The target was the bacterial phosphocarrier protein HPr.

Target sequence: MSRAERRVTVASPVGLHARPAARFVTAASEFDGEVRIARPSGASVPATSMLAVLALGVRCGEEIVITAEGEGAEELLDRLAEIAATP

Starting minibinder sequence: SLRMAPIKGGNFAIEVGNYVIKYEKARNVYEVFDLKGKKVKEVRFPRPKSPLEAGKNAYKIIEELGVAPVSLKEFEKRMKKVAKEMKELDQ

A model of the two together, with the target as the first chain:
């Protein structure tokens, strides 16, 4: 079973909120496997839950840790990192 | 079910039925998403004077969506707890 982890700095000016958060959750929700997100040193939450992602309160310049388990996990993490890093 | 979360900046989100509603204080807007994150609409009300008033406006949206799981009175009890948590996040 493929498992991958990525640490990403959020570059969106609005942080992981609004359209960036929605795009993140949509992409994670299309993945056939488990995807989780956390603040560094924080408990992970499902990346497929819009409520949970918004509740993290991630701002521009802050780091997140994304984990994915399933086929295509690295490719998903590339996509999620791109979403988080896009202004 | 009905779940709520405080968010920094005087914001909050509510998961109810198959929707998530986010209130953004800075823009004074309620964004409605499906559970996969697709935005289905935006709603605006006159700027609320308190987090509880913002919550009551969100309840009107919940009723319009046809997914109200509890009475307004019960919703207000939960929203008061969230409002306290919002204040703590902004300290």
């Amino acid at each position: 079973m493929s498992r991958a982890e990525r640490r990403v700095t959020v570059a969106s000016p609005v942080g992981l909120h609004a359209r960036p958060a929605a795009r993140f959750v949509t992409a994670a929700s299309e993945f056939d496997g488990e995807v989780r997100i956390a603040r560094p040193s924080g408990a992970s939450v499902p990346a497929t839950s819009m409520l949970a992602v918004l509740a993290l309160g991630v701002r521009c310049g802050e780091e997140i840790v994304i984990t994915a388990e399933g086929e295509g996990a690295e490719e998903l993490l590339d996509r999620l990192a791109e979403i988080a890093a896009t202004p | 079910s009905l779940r709520m979360a405080p968010i920094k900046g005087g914001n909050f989100a509510i998961e109810v039925g198959n929707y998530v509603i986010k209130y953004e204080k800075a823009r004074n807007v309620y964004e409605v998403f499906d559970l996969k994150g697709k935005k289905v609409k935006e709603v605006r009300f006159p700027r609320p004077k308190s987090p509880l008033e913002a919550g009551k406006n969100a309840y009107k949206i919940i009723e319009e969506l046809g997914v109200a799981p509890v009475s307004l009175k019960e919703f207000e009890k939960r929203m008061k707890k969230v409002a306290k948590e919002m204040k703590e996040l902004d300290q």

Nothing here was measured experimentally; all structures and binding effects are computational predictions.

## Trial 1: Lys36 to Arg

Changing binder loop residue Lys36 to Arg left predicted binding about the same. Arginine kept a hydrogen bond to target Thr26 but lost the backbone-to-backbone bond there and the packing against target Ser29. Binder Glu15 also left target Leu51. These losses apparently mattered little, and the starting design remained the baseline.

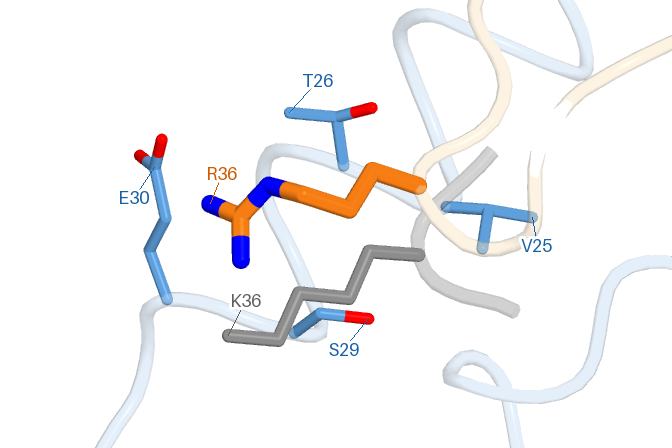
Lys36 to Arg, with the old side chain in gray, the new one in orange, and target residues including Thr26 and Ser29 in blue. The close-ups each come from a single predicted structure, whose polar contacts are dashed; the text counts only contacts that most of the models share.

## Trial 2: Ala5 to Thr

With Ala5 changed to Thr, the design was expected to be a much weaker binder. Alanine, on the binder's first strand, had rested against target Leu51. The variant could not be placed reliably, so a poor fit of threonine's branched side chain was only a possible explanation.

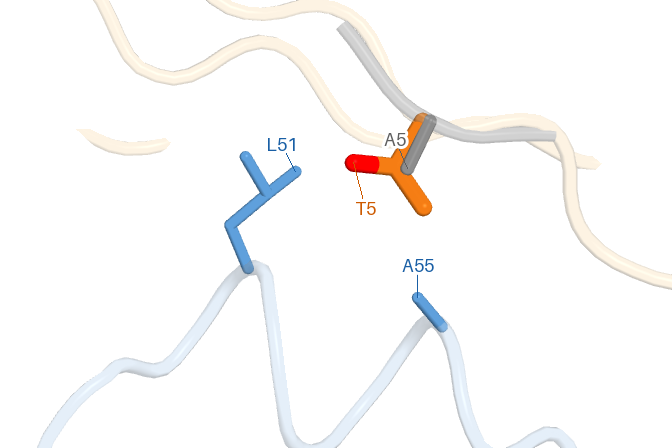
Ala5 to Thr, overlaid on the baseline pose beside target Leu51 and Ala55.

## Trial 3: Arg3 to Leu

The substitution of Arg3 to Leu sharply weakened predicted binding. This first-strand arginine had also packed against target Leu51. Leucine might seem a natural partner for another leucine, but no dependable complex emerged, and the contacts did not explain why.

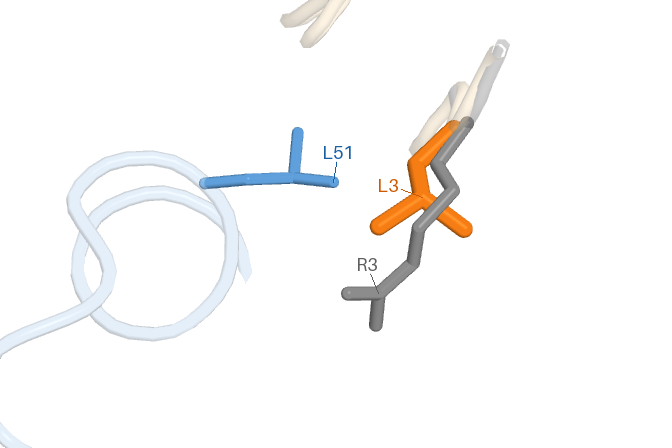
Arg3 to Leu, superimposed on the baseline pose near target Leu51.

## Trial 4: Ala13 to Arg

A far weaker binder was expected when Ala13 was changed to Arg. Alanine, on the second strand, had only grazed target Leu51 and Leu54. The variant's binding mode was uncertain, but a long, charged side chain plausibly had no place beside those leucines.

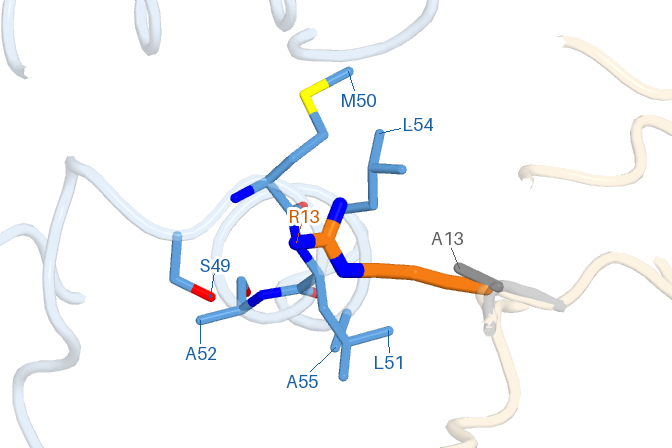
Ala13 to Arg, laid onto the baseline pose near target Met50, Leu51 and Leu54.

## Trial 5: Lys8 to Arg

Changing Lys8 to Arg gave what was expected to be a much stronger binder. The first-strand lysine had sat near the like charge of target Arg59. Arginine lay near both Arg39 and Arg59 of the target, but it also packed against Arg59, hydrogen-bonded to the target's Gly57 backbone and formed a salt bridge with target Glu62. The contacts available to its broad, flat guanidinium group probably outweighed the repulsion. This variant became the baseline.

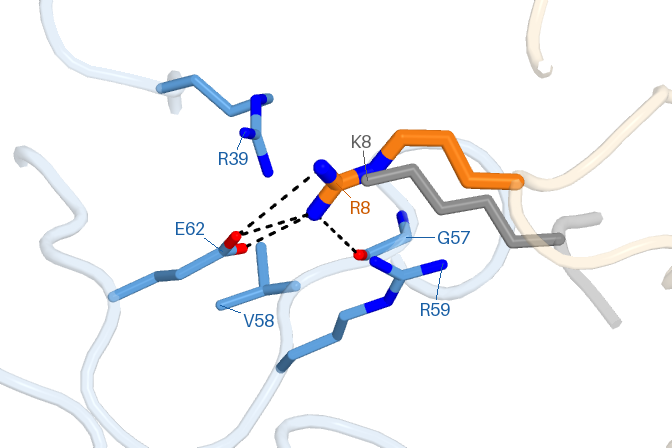
Lys8 to Arg among target Arg39, Gly57, Arg59 and Glu62.

## Trial 6: Positions 7, 8 and 38

Together, Ile7 to Val, Arg8 to Ser and Lys38 to Leu were expected to make a much weaker binder. Binder Ile7 had packed against target Leu54 and Ala55, Arg8 had engaged the target's Gly57 loop, and Lys38 had just brushed target Ala22. No reliable complex was obtained. Shortening two contacting side chains was a plausible cause, though this trial could not apportion the loss.

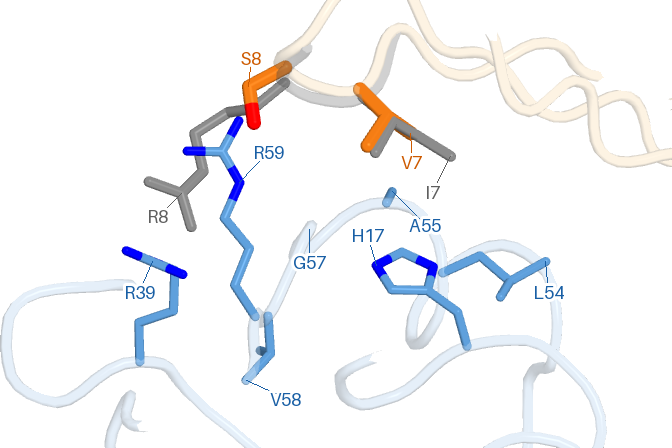
Ile7 to Val and Arg8 to Ser, overlaid on the baseline pose near target Leu54, Gly57 and Arg59.

## Trial 7: Arg8 to Ser

On its own, Arg8 to Ser greatly reduced predicted affinity. Serine scarcely reached target Gly57 and gave up arginine's hydrogen bond, packing and salt bridge. Binder Ile7 also lost target Ala55. This substitution alone thus sufficed for a large drop, suggesting that position 8 needed reach.

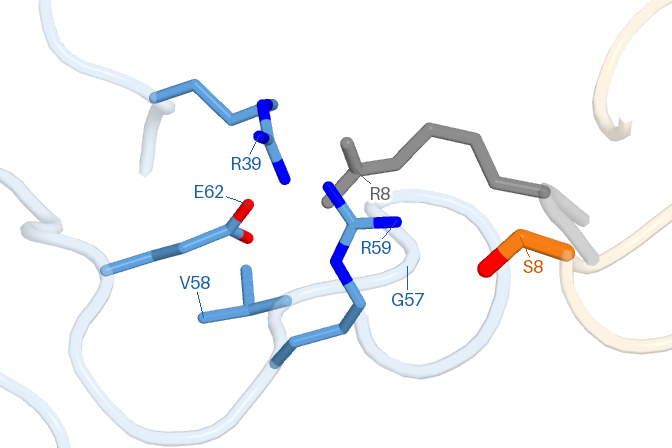
Arg8 to Ser beside target Gly57, Arg59 and Glu62.

## Trial 8: Lys22 to Leu

The variant carrying Lys22 to Leu was expected to be a stronger binder. On the third strand, lysine had hydrogen-bonded to target His17 and packed against it and target Leu54. Leucine lost the bond, kept the packing and added target Ala18. Binder Glu24 and Phe33 gained contacts with target His17 and Ala22, respectively, while Ile7 left target Ala55. A nonpolar side chain probably suited this largely hydrophobic patch better than a charge. Leu22 joined the baseline.

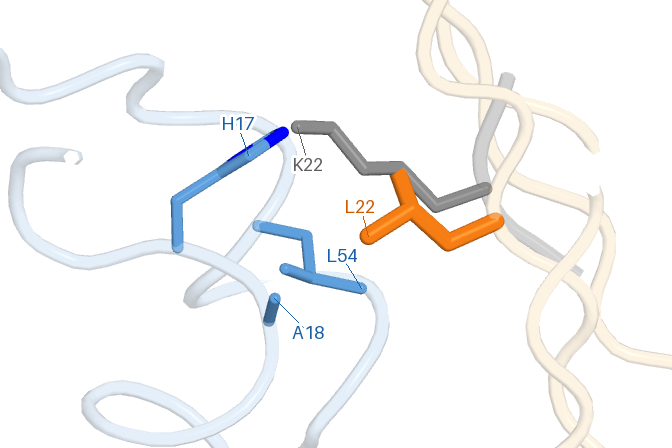
Lys22 to Leu against target His17, Ala18 and Leu54.

## Trial 9: Ile7 to Asn

Predicted binding fell steeply when Ile7 was changed to Asn. Isoleucine had packed against target Leu54, whereas the variant had no trustworthy placement. A polar amide was probably a poor replacement for that hydrophobic contact, and asparagine also tends to be less comfortable in strands.

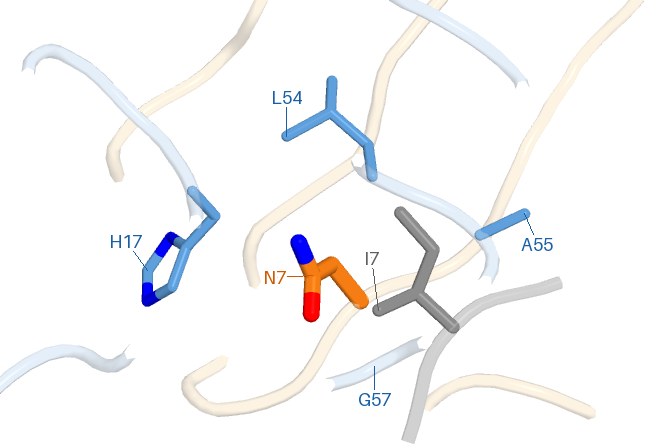
Ile7 to Asn near target His17, Leu54 and Ala55.

## Trial 10: Val20 to Met

Val20 to Met was expected to yield a far weaker binder. The third-strand valine had packed against target Met50, and methionine additionally reached target Leu51 and Leu54. However, binder Glu15, Leu22 and Glu24 lost their respective contacts with target Leu51, Ala18 and His17. The longer side chain may have gained its own contacts by unsettling the surrounding fit.

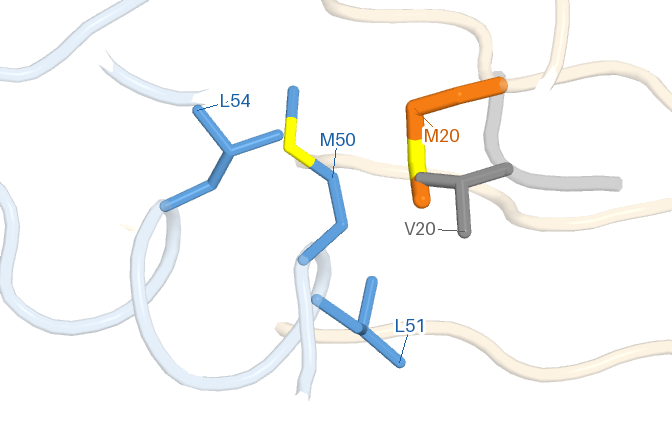
Val20 to Met beside target Met50, Leu51 and Leu54.

## Trial 11: Lys39 to Phe

A stronger binder was expected from changing Lys39 to Phe. This binder loop lysine had made no persistent target contact, whereas phenylalanine packed against target Arg19. Binder Glu31 gained a salt bridge to the same arginine, and Lys36 regained its backbone-to-backbone bond with target Thr26. Aromatic rings pack well against arginine, and removing a nearby positive charge may also have helped. Phe39 was carried forward.

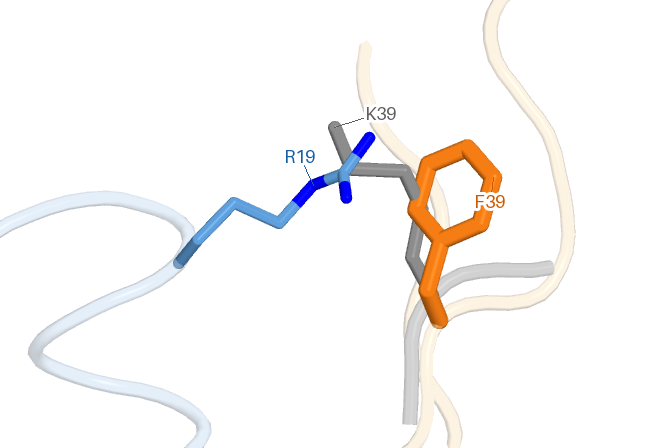
Lys39 to Phe next to target Arg19.

## Trial 12: Ile62 to Met

With binder Ile62 changed to Met, the design was expected to bind about as well as the baseline. Neither side chain made lasting contact with the target from this position in the first helix. The substitution was not kept.

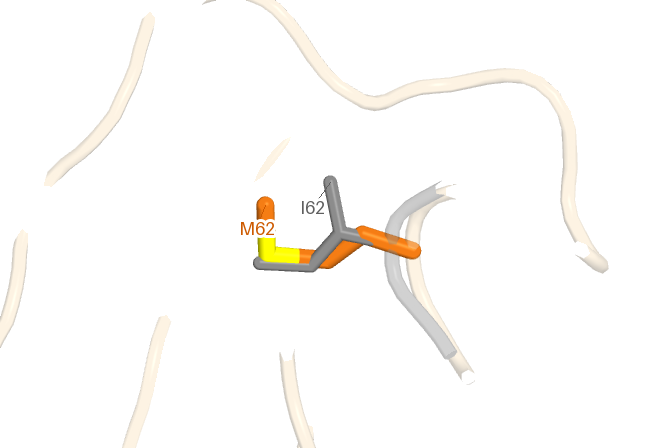
Ile62 to Met, with no target residue near enough to show.

## Trial 13: Positions 6, 33 and 39

Combining Pro6 to Phe, Phe33 to Ile and Phe39 to Trp produced what was expected to be a much weaker binder. Position 6 lost its faint contact with target Ala55. On the fourth strand, Ile33 kept target Ala18 and Met50 but lost Ala22. Trp39 did not hold target Arg19, and the salt bridge from binder Glu31 disappeared. Gains elsewhere, including binder Leu35 against target Met50, did not compensate. A looser fit along the target's Arg19 helix was plausible, but no single substitution could be blamed.

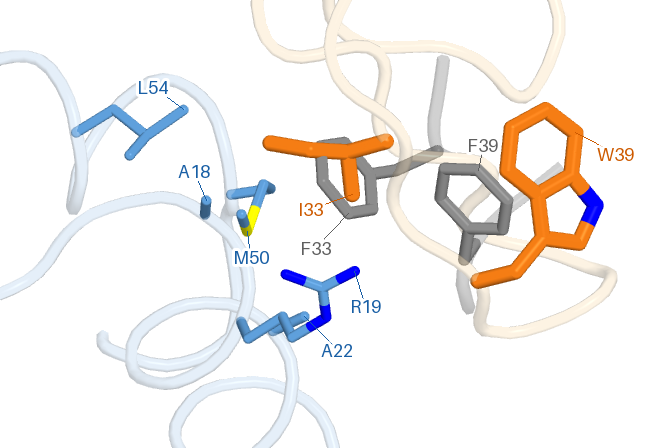
Phe33 to Ile and Phe39 to Trp near target Ala18, Arg19, Ala22 and Met50.

## Trial 14: Glu24 to Val

Changing Glu24 to Val was expected to make a weaker binder. The third-strand glutamate had packed against target His17, which the shorter valine hardly reached. The salt bridge from binder Glu31 to target Arg19 and the backbone-to-backbone bond from Lys36 to target Thr26 also went, suggesting an effect beyond the substituted site.

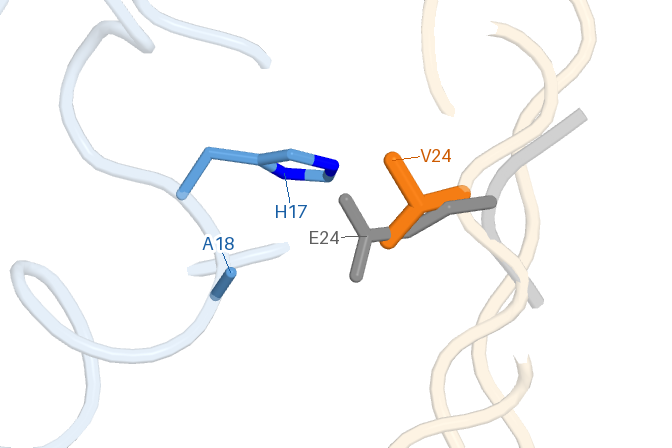
Glu24 to Val beside target His17 and Ala18.

## Trial 15: Positions 5, 31 and 35

Ala5 to Glu, Glu31 to Leu and Leu35 to Phe together lowered predicted affinity. Glu5 packed against target Leu51 and Ala55, so size alone seemed unlikely to explain the earlier threonine result. Leu31 could not form the salt bridge with target Arg19, and Phe35, like the leucine before it, only skimmed the target. The missing salt bridge was a reasonable suspect, but its effect was not isolated.

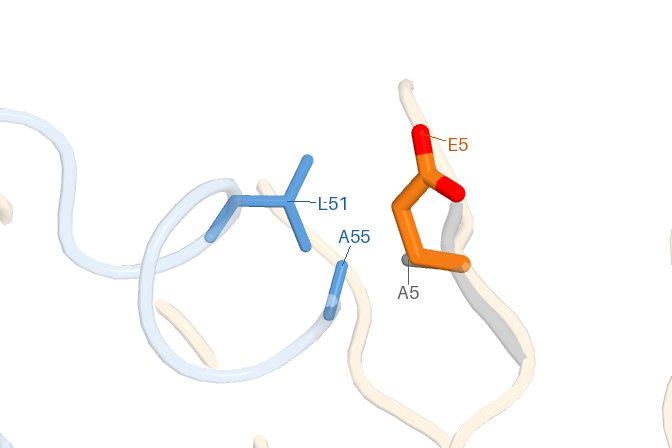
Ala5 to Glu near target Leu51 and Ala55.

## Trial 16: Positions 8, 38 and 50

With Arg8 to Trp, Lys38 to His and Ser50 to Thr, the design was expected to be a stronger binder. Trp8 kept the hydrogen bond to the target's Gly57 backbone and packed against target Gly57 and Arg59, shedding both the salt bridge and the like-charge pairings. In the binder's loops, position 38 still only brushed target Thr26, and position 50 still had no steady contact. The contacts pointed toward tryptophan, an uncharged, flat hydrogen-bond donor, but it was never tested alone. All three substitutions entered the baseline.

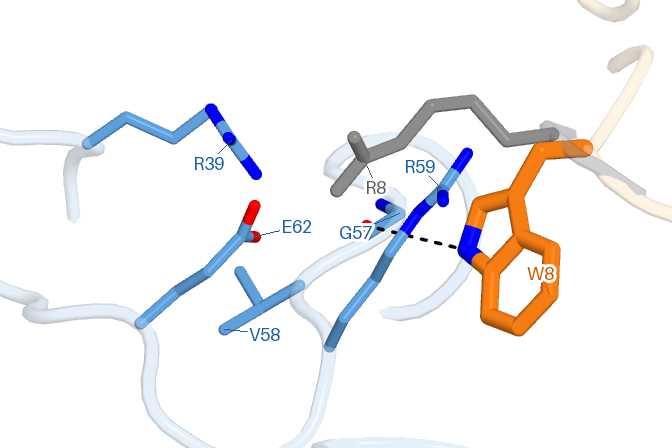
Arg8 to Trp among target Arg39, Gly57, Arg59 and Glu62.

## Trial 17: Phe39 to Glu

Predicted binding was essentially unchanged by Phe39 to Glu. A salt bridge with target Arg19 replaced the aromatic packing, while binder Phe33 lost its contact with that arginine. The two ways of engaging it appeared comparable, and the baseline kept Phe39.

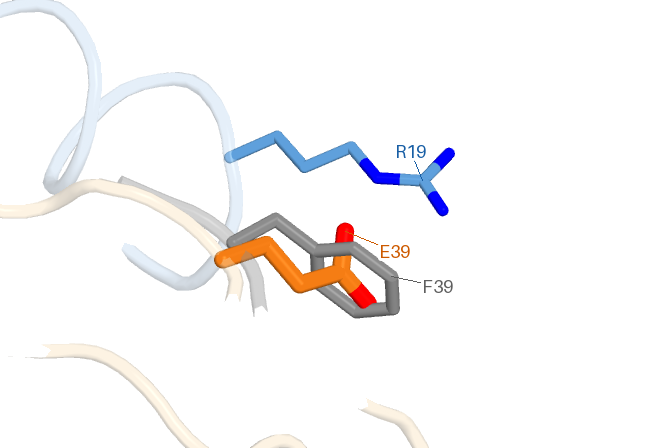
Phe39 to Glu next to target Arg19.

## What the predictions favored

The best design came from trial 16 and was expected to be a much stronger binder than the start. It differed by Lys8 to Trp, Lys22 to Leu, Lys38 to His, Lys39 to Phe and Ser50 to Thr, and its interface was modelled with confidence.

Final minibinder sequence: SLRMAPIWGGNFAIEVGNYVILYEKARNVYEVFDLKGHFVKEVRFPRPKTPLEAGKNAYKIIEELGVAPVSLKEFEKRMKKVAKEMKELDQ

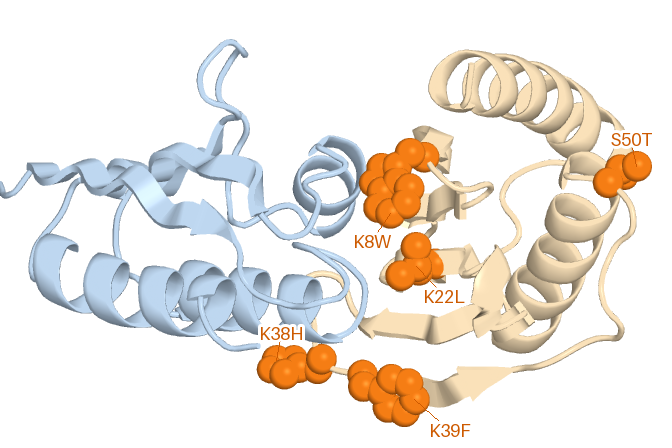
The final complex, with HPr in pale blue, the binder in pale orange and side chains that differ from the start as orange spheres.

The predictions favored a close nonpolar fit over target Met50, Leu51 and Leu54, supplied by binder Ala5, Ile7, Val20, Leu22 and Phe33. At binder position 8, they favored a large, flat hydrogen-bond donor, arginine or tryptophan, able to reach the target's Gly57 backbone. Target Arg19 was best met by phenylalanine or glutamate at binder position 39, alongside Glu31, while binder Lys36 hydrogen-bonded to target Thr26.

Within the binder, the predictions argued against a bulky, charged replacement for Ala13, a longer side chain at Val20, a polar one at Ile7, threonine at position 5 and a short side chain at position 8. They also discouraged adding hydrophobicity indiscriminately, since Arg3 and Glu24 both fared better than the nonpolar residues tried in their place.